# Side-chain swaps in a minibinder against flavin reductase

The target was flavin reductase from a Deltaproteobacteria bacterium.

Target sequence: MPVDAESFKQALASWVSGVTIITSRHADHVHGMTVSAFSSVSLSPPLVMVCLDKVSNTLKLVEAAKVFSVNVLAQGQEELSQRFASKEHEDVRFEGLNCEQGTNGCPHIPGAVSTMDCRVLDALDAGDHVIYIGEVHAAKFTDRPPLVYLRAAYRTLT

Starting minibinder: MSRFSGLSPKERRAVERMRRVYEKLKEYAEENGLSLQEAVEIFMQFMKAFGPDEEFYEAFFNLS

Computed backbone of the complex, before any changes:
Amino acid sequence: MPVDAESFKQALASWVSGVTIITSRHADHVHGMTVSAFSSVSLSPPLVMVCLDKVSNTLKLVEAAKVFSVNVLAQGQEELSQRFASKEHEDVRFEGLNCEQGTNGCPHIPGAVSTMDCRVLDALDAGDHVIYIGEVHAAKFTDRPPLVYLRAAYRTLT
Amino acid sequence: MSRFSGLSPKERRAVERMRRVYEKLKEYAEENGLSLQEAVEIFMQFMKAFGPDEEFYEAFFNLS
């Protein structure tokens, strides 16, 4: 490695990222959580990866149902990002939201920039998280500006 | 693990590549004193910047 890991991590921290909410459904139960650890990993087949905290209720549903949806948040959805990241009141995250169902039954966050309905193909143990590999079976997009996160803060694209 | 029996050959190859990435990231984490999650997040930043194509994966697997 030509540069040390700490210097490399600091350089990477300047790269902006989007914010997602991962949602799932199993039977009549729905859950979702804010996730920044999301990436595409293949175009053909269309694969994504997400990291979910092992102690989350969202992970429990994803593991049981083997489906999830990725909801890429829009500029102005900072409150939703914070609501779905907060460990307090996890059971009321969906209150007041009118979510449509994705093709896989998972709730879609209203107003999101895009949604991707996924089927789980693999799950890889990463200590206190699980890495899920999902195949995208349906996607929707808008031209809304995305919610941006950089250096532990939400940012406006101008 | 249990999902491999229902995959097309193309899907199986892509999942196997991700398992190879996973093993490489565990090795990288150990060598550098990182948690696996930290190594995964570094990988995701590269993937976001450079995209998931054959050239990216060839370069990734050639890092030692």
């Amino acid at each position: 490695m030509p540069v040390d890991a700490e210097s490399f991590k600091q350089a990477l921290a300047s790269w902006v990222s989007g914010v997602t909410i991962i949602t799932s459904r199993h039977a009549d139960h729905v859950h979702g959580m804010t996730v920044s650890a999301f990436s595409s990993v293949s175009l053909s087949p269309p694969l994504v990866m997400v990291c979910l905290d092992k102690v989350s209720n969202t992970l429990k549903l994803v593991e049981a149902a083997k489906v999830f949806s990725v909801n890429v948040l829009a500029q102005g959805q900072e409150e939703l990002s914070q609501r779905f990241a907060s460990k307090e009141h996890e059971d009321v995250r969906f209150e007041g939201l009118n979510c449509e169902q994705g093709t896989n039954g998972c709730p879609h966050i209203p107003g999101a920039v895009s949604t991707m309905d996924c089927r789980v193909l693999d799950a890889l143990d990463a200590g206190d998280h699980v890495i899920y590999i999902g195949e995208v079976h349906a996607a929707k997009f808008t031209d809304r500006p995305p919610l941006v996160y950089l250096r532990a803060a939400y940012r406006t694209l101008t | 693990m249990s999902r491999f029996s229902g995959l097309s050959p193309k899907e199986r190859r892509a999942v196997e590549r991700m398992r190879r990435v996973y093993e490489k990231l565990k090795e990288y984490a150990e060598e550098n004193g990182l948690s696996l999650q930290e190594a995964v997040e570094i990988f995701m930043q590269f993937m976001k910047a450079f995209g998931p194509d054959e050239e990216f994966y060839e370069a990734f697997f050639n890092l030692s």

All structures and effects on binding were predicted by computer rather than measured.

1. We began with Met47→Val in the binder's second helix, where methionine lay against the target's Val41. The swap was predicted to strengthen binding, and this mutant became the incumbent, the best design so far. Valine only grazed the target's Ser39 and Ser40. With no close contact gained, the benefit was hard to explain, though a shorter side chain may have let the helix sit more comfortably on that strand.

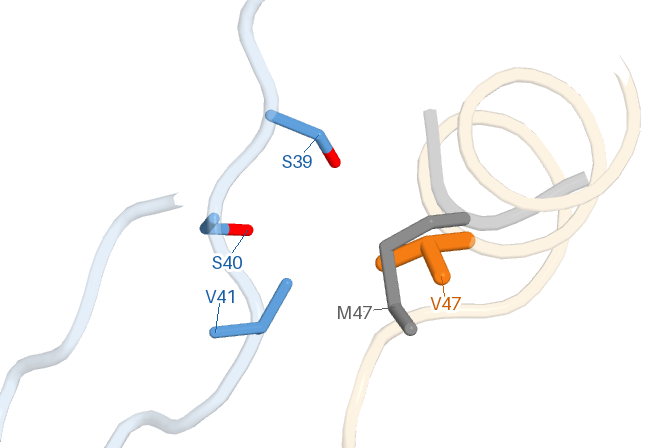
Met47→Val beside the target's Ser39, Ser40 and Val41, with the old side chain gray, the new one orange and target residues blue. Dashes in these pictures mark polar contacts in a single prediction; the discussion ignores those that don't recur across predictions.

2. The next mutant paired Gln37→Phe with Phe46→Glu in the same helix. The glutamine had touched the target's Cys51 and His129, and the phenylalanine its Phe8. The predicted effect was positive, so both swaps were carried forward. Binder Phe37 kept the glutamine's partners and added the target's Ala37, while Glu46 made no lasting contact. An aromatic ring plausibly suited that largely nonpolar patch, but neither swap was tested alone.

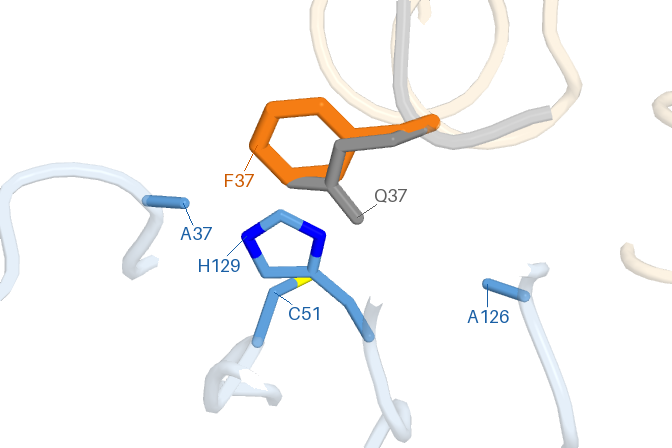
Gln37→Phe among the target's Ala37, Cys51, Ala126 and His129.

3. Gln45→Met and Lys48→Val also lay in the second helix. Both old residues rested on the target's Trp15, and the glutamine hydrogen-bonded to it and touched Leu12 as well. The pair was computed to be unfavorable and was dropped. Binder Met45 retained only Leu12, while Val48 stayed against Trp15. Losing the hydrogen bond may have mattered, as may valine's poor fit to helices.

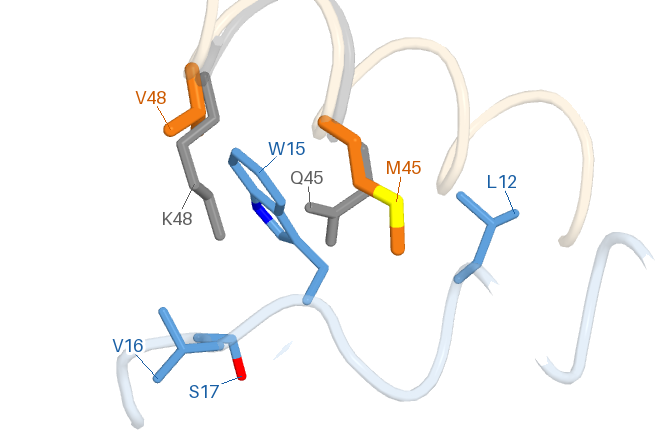
Gln45→Met and Lys48→Val near the target's Leu12, Trp15, Val16 and Ser17.

4. Phe4→Arg altered the binder's opening loop, where the ring just brushed the target's Leu121. It was predicted to be neutral, and the incumbent stood. Arginine found no steady partner, suggesting that this position contributed little. Binder Gln45 also lost its hydrogen bond to the target's Trp15, so that bond seemed an incomplete explanation for the previous mutant.

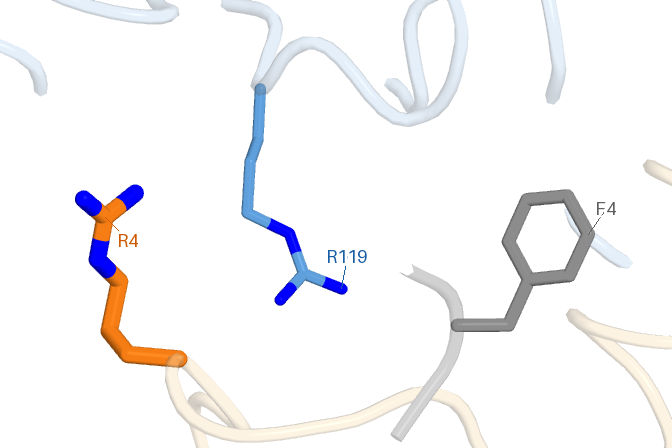
Phe4→Arg near the target's Arg119, with the old binder laid onto the new pose.

5. In the first helix, Glu11→Ala came with Tyr22→Glu. Binder Glu11 had lain against the target's Pro45 and its like-charged Glu135. Binder Tyr22 had covered the target's Leu124, Asp125 and Ile131, hydrogen-bonding to the Asp125 backbone. Together the swaps were predicted to weaken binding, and neither was kept. Alanine scarcely reached the old partners, while the new glutamate held Leu124 and the backbone bond but lost Ile131. Reduced packing and a negative charge near Asp125 may have outweighed any relief of repulsion at Glu135.

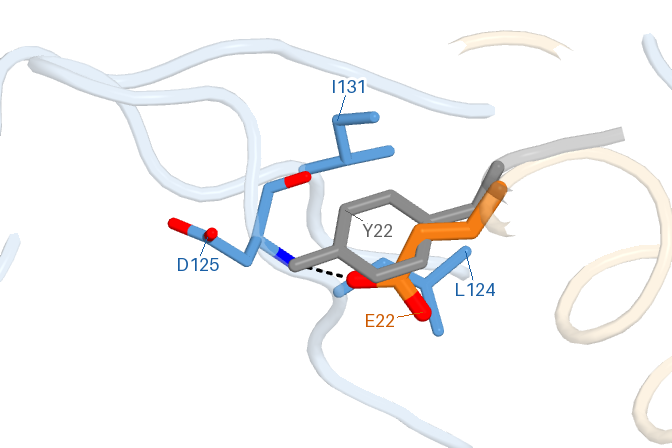
Tyr22→Glu beside the target's Leu124, Asp125 and Ile131.

6. Arg17→Ile replaced a first-helix residue that only skimmed the target's Val41 and Ser42. The predicted effect was strongly negative, and the incumbent remained. The mutant could not be placed on the target with confidence. The arginine's faint contacts did not account for so large a loss.

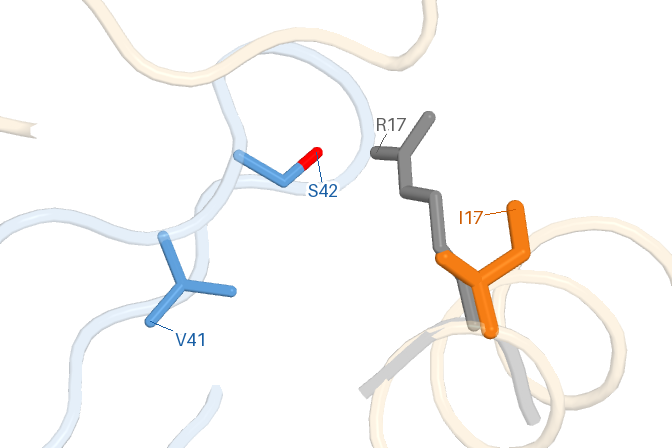
Arg17→Ile near the target's Val41 and Ser42.

7. Phe4→Met and Tyr57→Met changed opposite ends of the binder. The phenylalanine had been in glancing contact with the target's Leu121, and the tyrosine, in the third helix, had hydrogen-bonded to the backbone of the target's Val41. This mutant was predicted to be highly deleterious and was set aside. Neither methionine engaged the target consistently. Since position 4 had tolerated arginine, the missing tyrosine hydroxyl was the likelier cause, although that swap was not isolated.

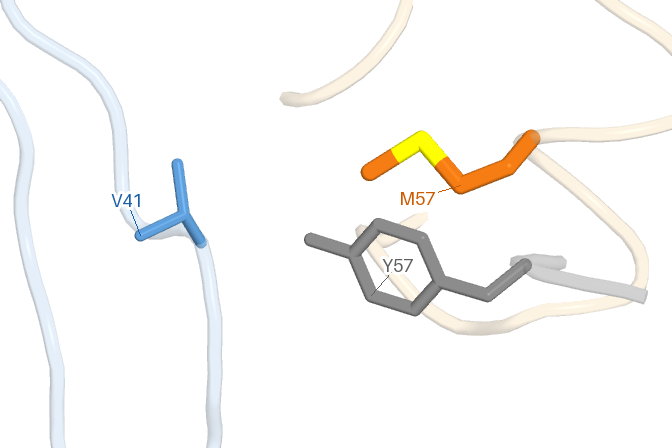
Tyr57→Met beside the target's Val41.

8. Pro52→Tyr fell in the loop after the second helix, where proline nestled against the target's Val41 and Ser42. Binding was predicted to weaken sharply, leaving the incumbent in place. Tyrosine made no stable contact, and the binder's Leu7, Glu11 and Ile42 each lost a partner too. The compact, rigid proline had probably both shaped the loop and fitted it to the target's strand.

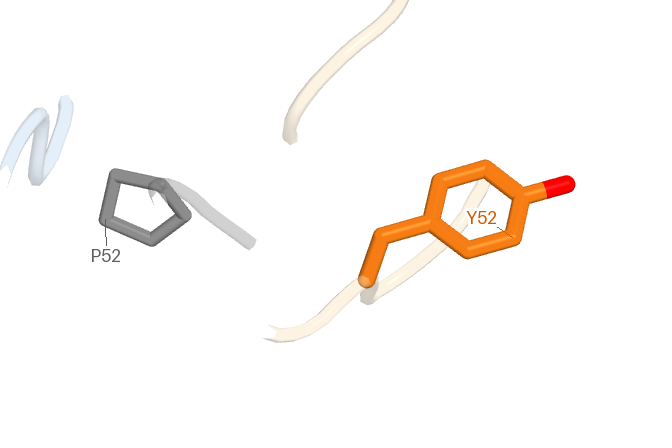
Pro52→Tyr, with the old binder laid onto the new pose and no target residue close enough to draw.

9. Ala14→Leu enlarged a first-helix side chain that sat against the target's Pro45. It was computed to be very unfavorable and went no further. No reliable bound arrangement emerged. Most likely the helix ran too close to the target's loop to leave room for leucine.

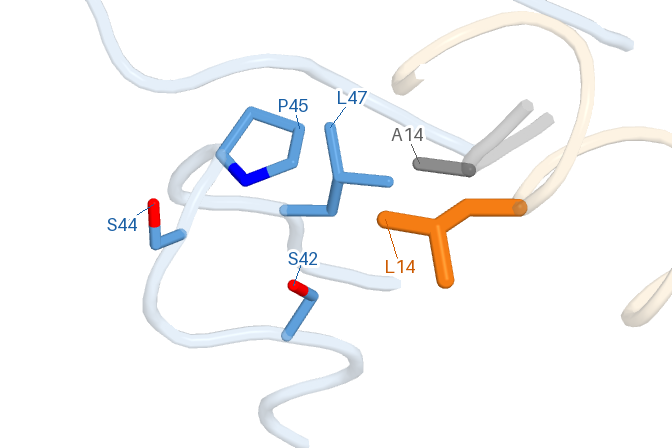
Ala14→Leu among the target's Ser42, Ser44, Pro45 and Leu47.

10. Arg3→Tyr and Leu34→Tyr were both in binder loops. The arginine had lightly touched the target's Asp122, and the leucine had leaned on its Ala5. The pair was predicted to leave binding about the same, so the incumbent stayed. Binder Tyr3 also just grazed Asp122, while Tyr34 kept Ala5 and added the target's Lys9. These contacts were perhaps too peripheral to matter.

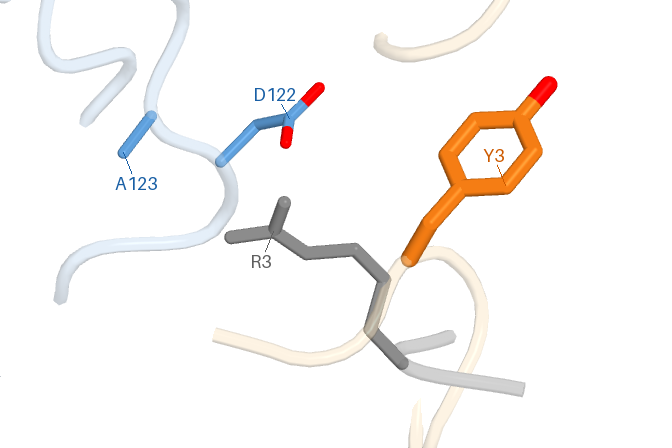
Arg3→Tyr near the target's Asp122 and Ala123.

11. Glu46→Asp shortened a second-helix residue that had no regular partner on the target. The predicted effect was negligible, and glutamate was retained. Aspartate was equally unengaged, so the same charge on a shorter side chain presumably changed little.

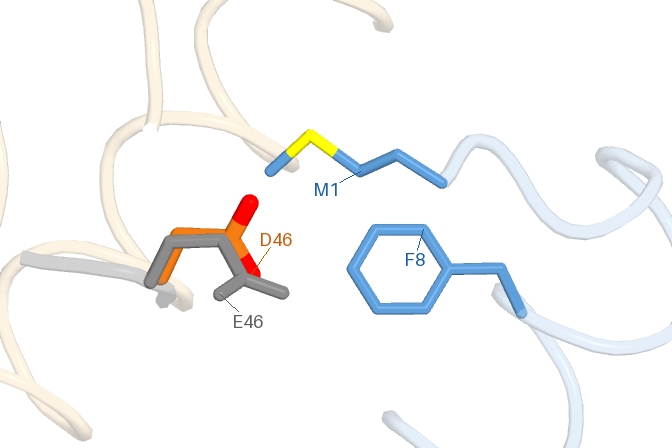
Glu46→Asp near the target's Met1 and Phe8.

12. Lys10→Leu changed a first-helix residue that hydrogen-bonded to the target's Ser44 and lay along Ser44 and Pro45. The swap was computed to be neutral and was not adopted. Leucine kept only Pro45. The hydrogen bond was apparently dispensable, as such bonds often are when water can replace them.

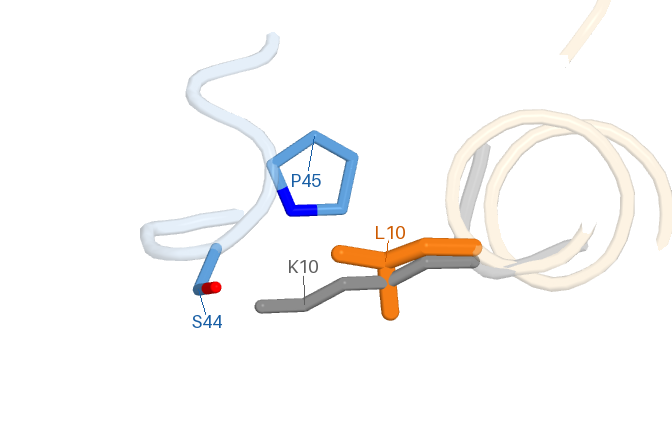
Lys10→Leu beside the target's Ser44 and Pro45.

13. Ala14→Gly removed the binder's methyl group facing the target's Pro45. Predicted binding hardly changed, and alanine stayed. Glycine lost Pro45 and made only slight contact with the target's Leu47. Taken with the leucine mutant, this suggested that smallness mattered more here than the contact itself.

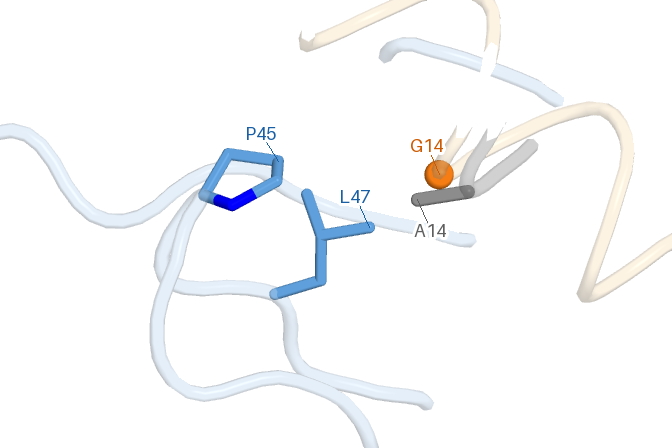
Ala14→Gly near the target's Pro45 and Leu47.

14. Met44→Trp replaced a second-helix residue fitted among the target's Ala37, Phe38, Ser39 and Met49. It was predicted to weaken binding greatly, and the incumbent held. Tryptophan still touched Ala37 and Met49 but lost Phe38 and Ser39. A broad, rigid ring probably could not follow a surface to which flexible methionine had molded itself.

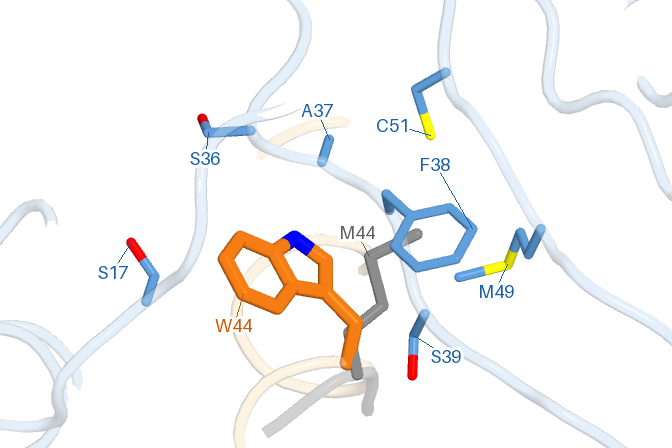
Met44→Trp among the target's Ala37, Phe38, Ser39 and Met49.

15. Ala49→Lys lay late in the second helix, where the incumbent's alanine had no persistent contact with the target. The swap was predicted to be beneficial, and this mutant took over as incumbent. Lysine had no persistent contact either, while binder Ile42 left the target's Phe8 and binder Gln45 left its Trp15. The contacts did not explain the gain, though longer-range attraction to the target's acidic residues was conceivable.

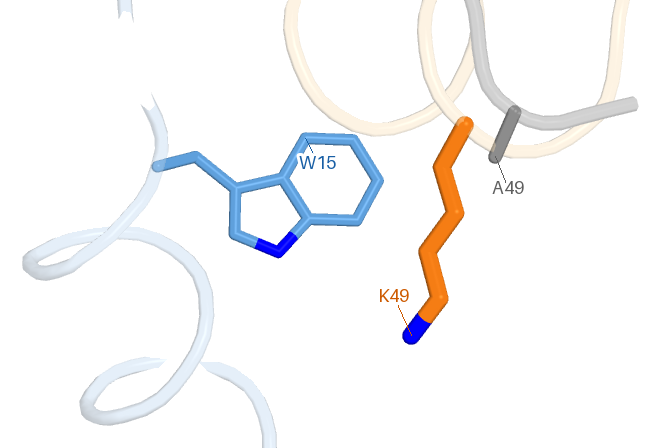
Ala49→Lys near the target's Trp15.

16. Next door, Lys48→Gln changed a binder residue that now hydrogen-bonded to the backbone of the target's Val16. The predicted effect was close to nil, so lysine remained. Glutamine instead lay against the target's Trp15 and hydrogen-bonded to it, and binder Ile42 regained the target's Phe8 and Leu12. One polar attachment to this loop seemed to serve as well as another.

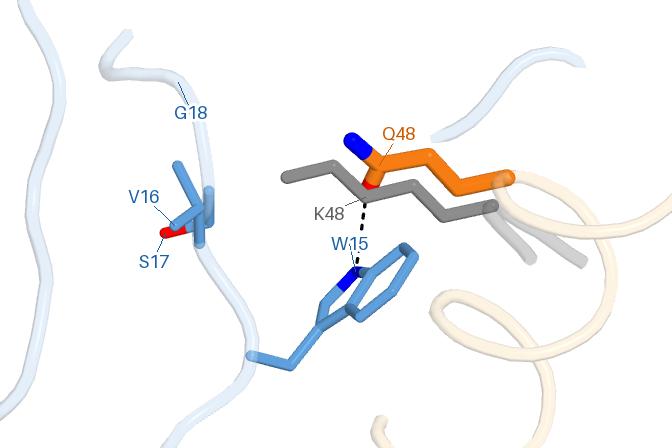
Lys48→Gln beside the target's Trp15, Val16, Ser17 and Gly18.

17. Ser5→Glu sat in the binder's opening loop, where serine had no steady hold on the target. It was predicted to be neutral, and the incumbent was unchanged. Glutamate found no partner either, probably remaining in solvent.

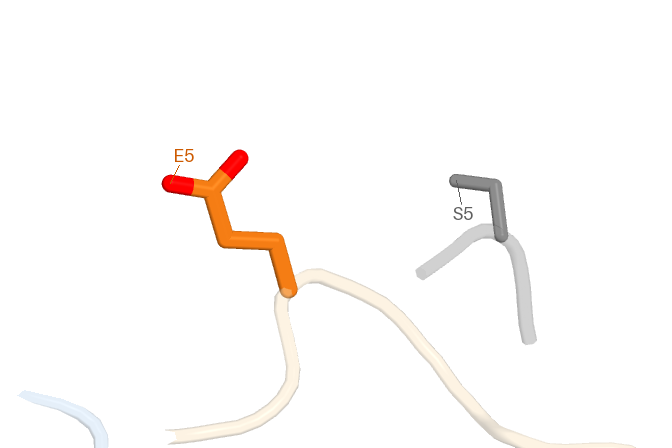
Ser5→Glu, with the old binder laid onto the new pose and no target residue close enough to draw.

The best design overall was mutant 15, carrying Gln37→Phe, Phe46→Glu, Met47→Val and Ala49→Lys. It was predicted to bind far better than the starting design, with a confidently modelled interface.

Final minibinder: MSRFSGLSPKERRAVERMRRVYEKLKEYAEENGLSLFEAVEIFMQEVKKFGPDEEFYEAFFNLS

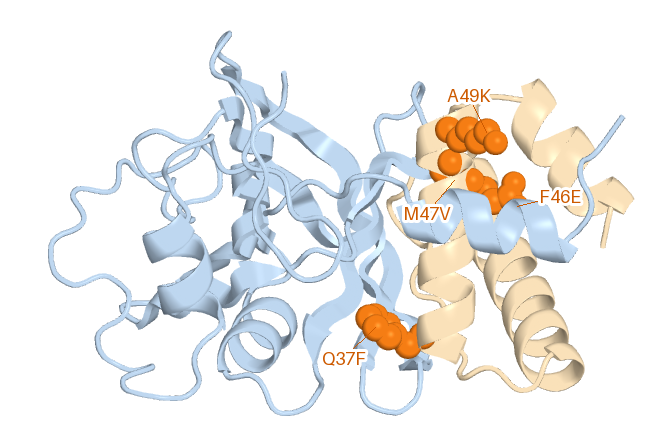
The whole final complex, with the target pale blue, the binder pale orange and side chains that differ from the start as orange spheres.

For this target, the predictions favored a binder that covered the strands with well-fitted, mostly nonpolar side chains. In the second helix, that meant flexible Met44 across the target's Ala37 to Ser39 and Met49, with compact Val47 nearby. Aromatic Phe37, against the target's Cys51 and His129, was favored as part of a pair with Glu46, and Lys49 helped for unclear reasons. Beyond that helix, rigid Pro52 and probably the hydroxyl of Tyr57 secured the target's strand around Val41.

In the first helix, the predictions favored a small residue at position 14, facing the target's Pro45, and keeping Arg17 and probably aromatic Tyr22. Binder Met18 lay on the target's Val41 and Ile133, and binder Arg19 formed a salt bridge with its Asp122, though neither was varied. Binder positions 3, 4, 5, 10 and 34 tolerated the neutral swaps described, with no predicted gain. The clearest things to avoid were extra bulk at binder positions 14, 44 and 52, isoleucine at 17, and probably the loss of the tyrosine's hydrogen bond to the target's Val41 backbone.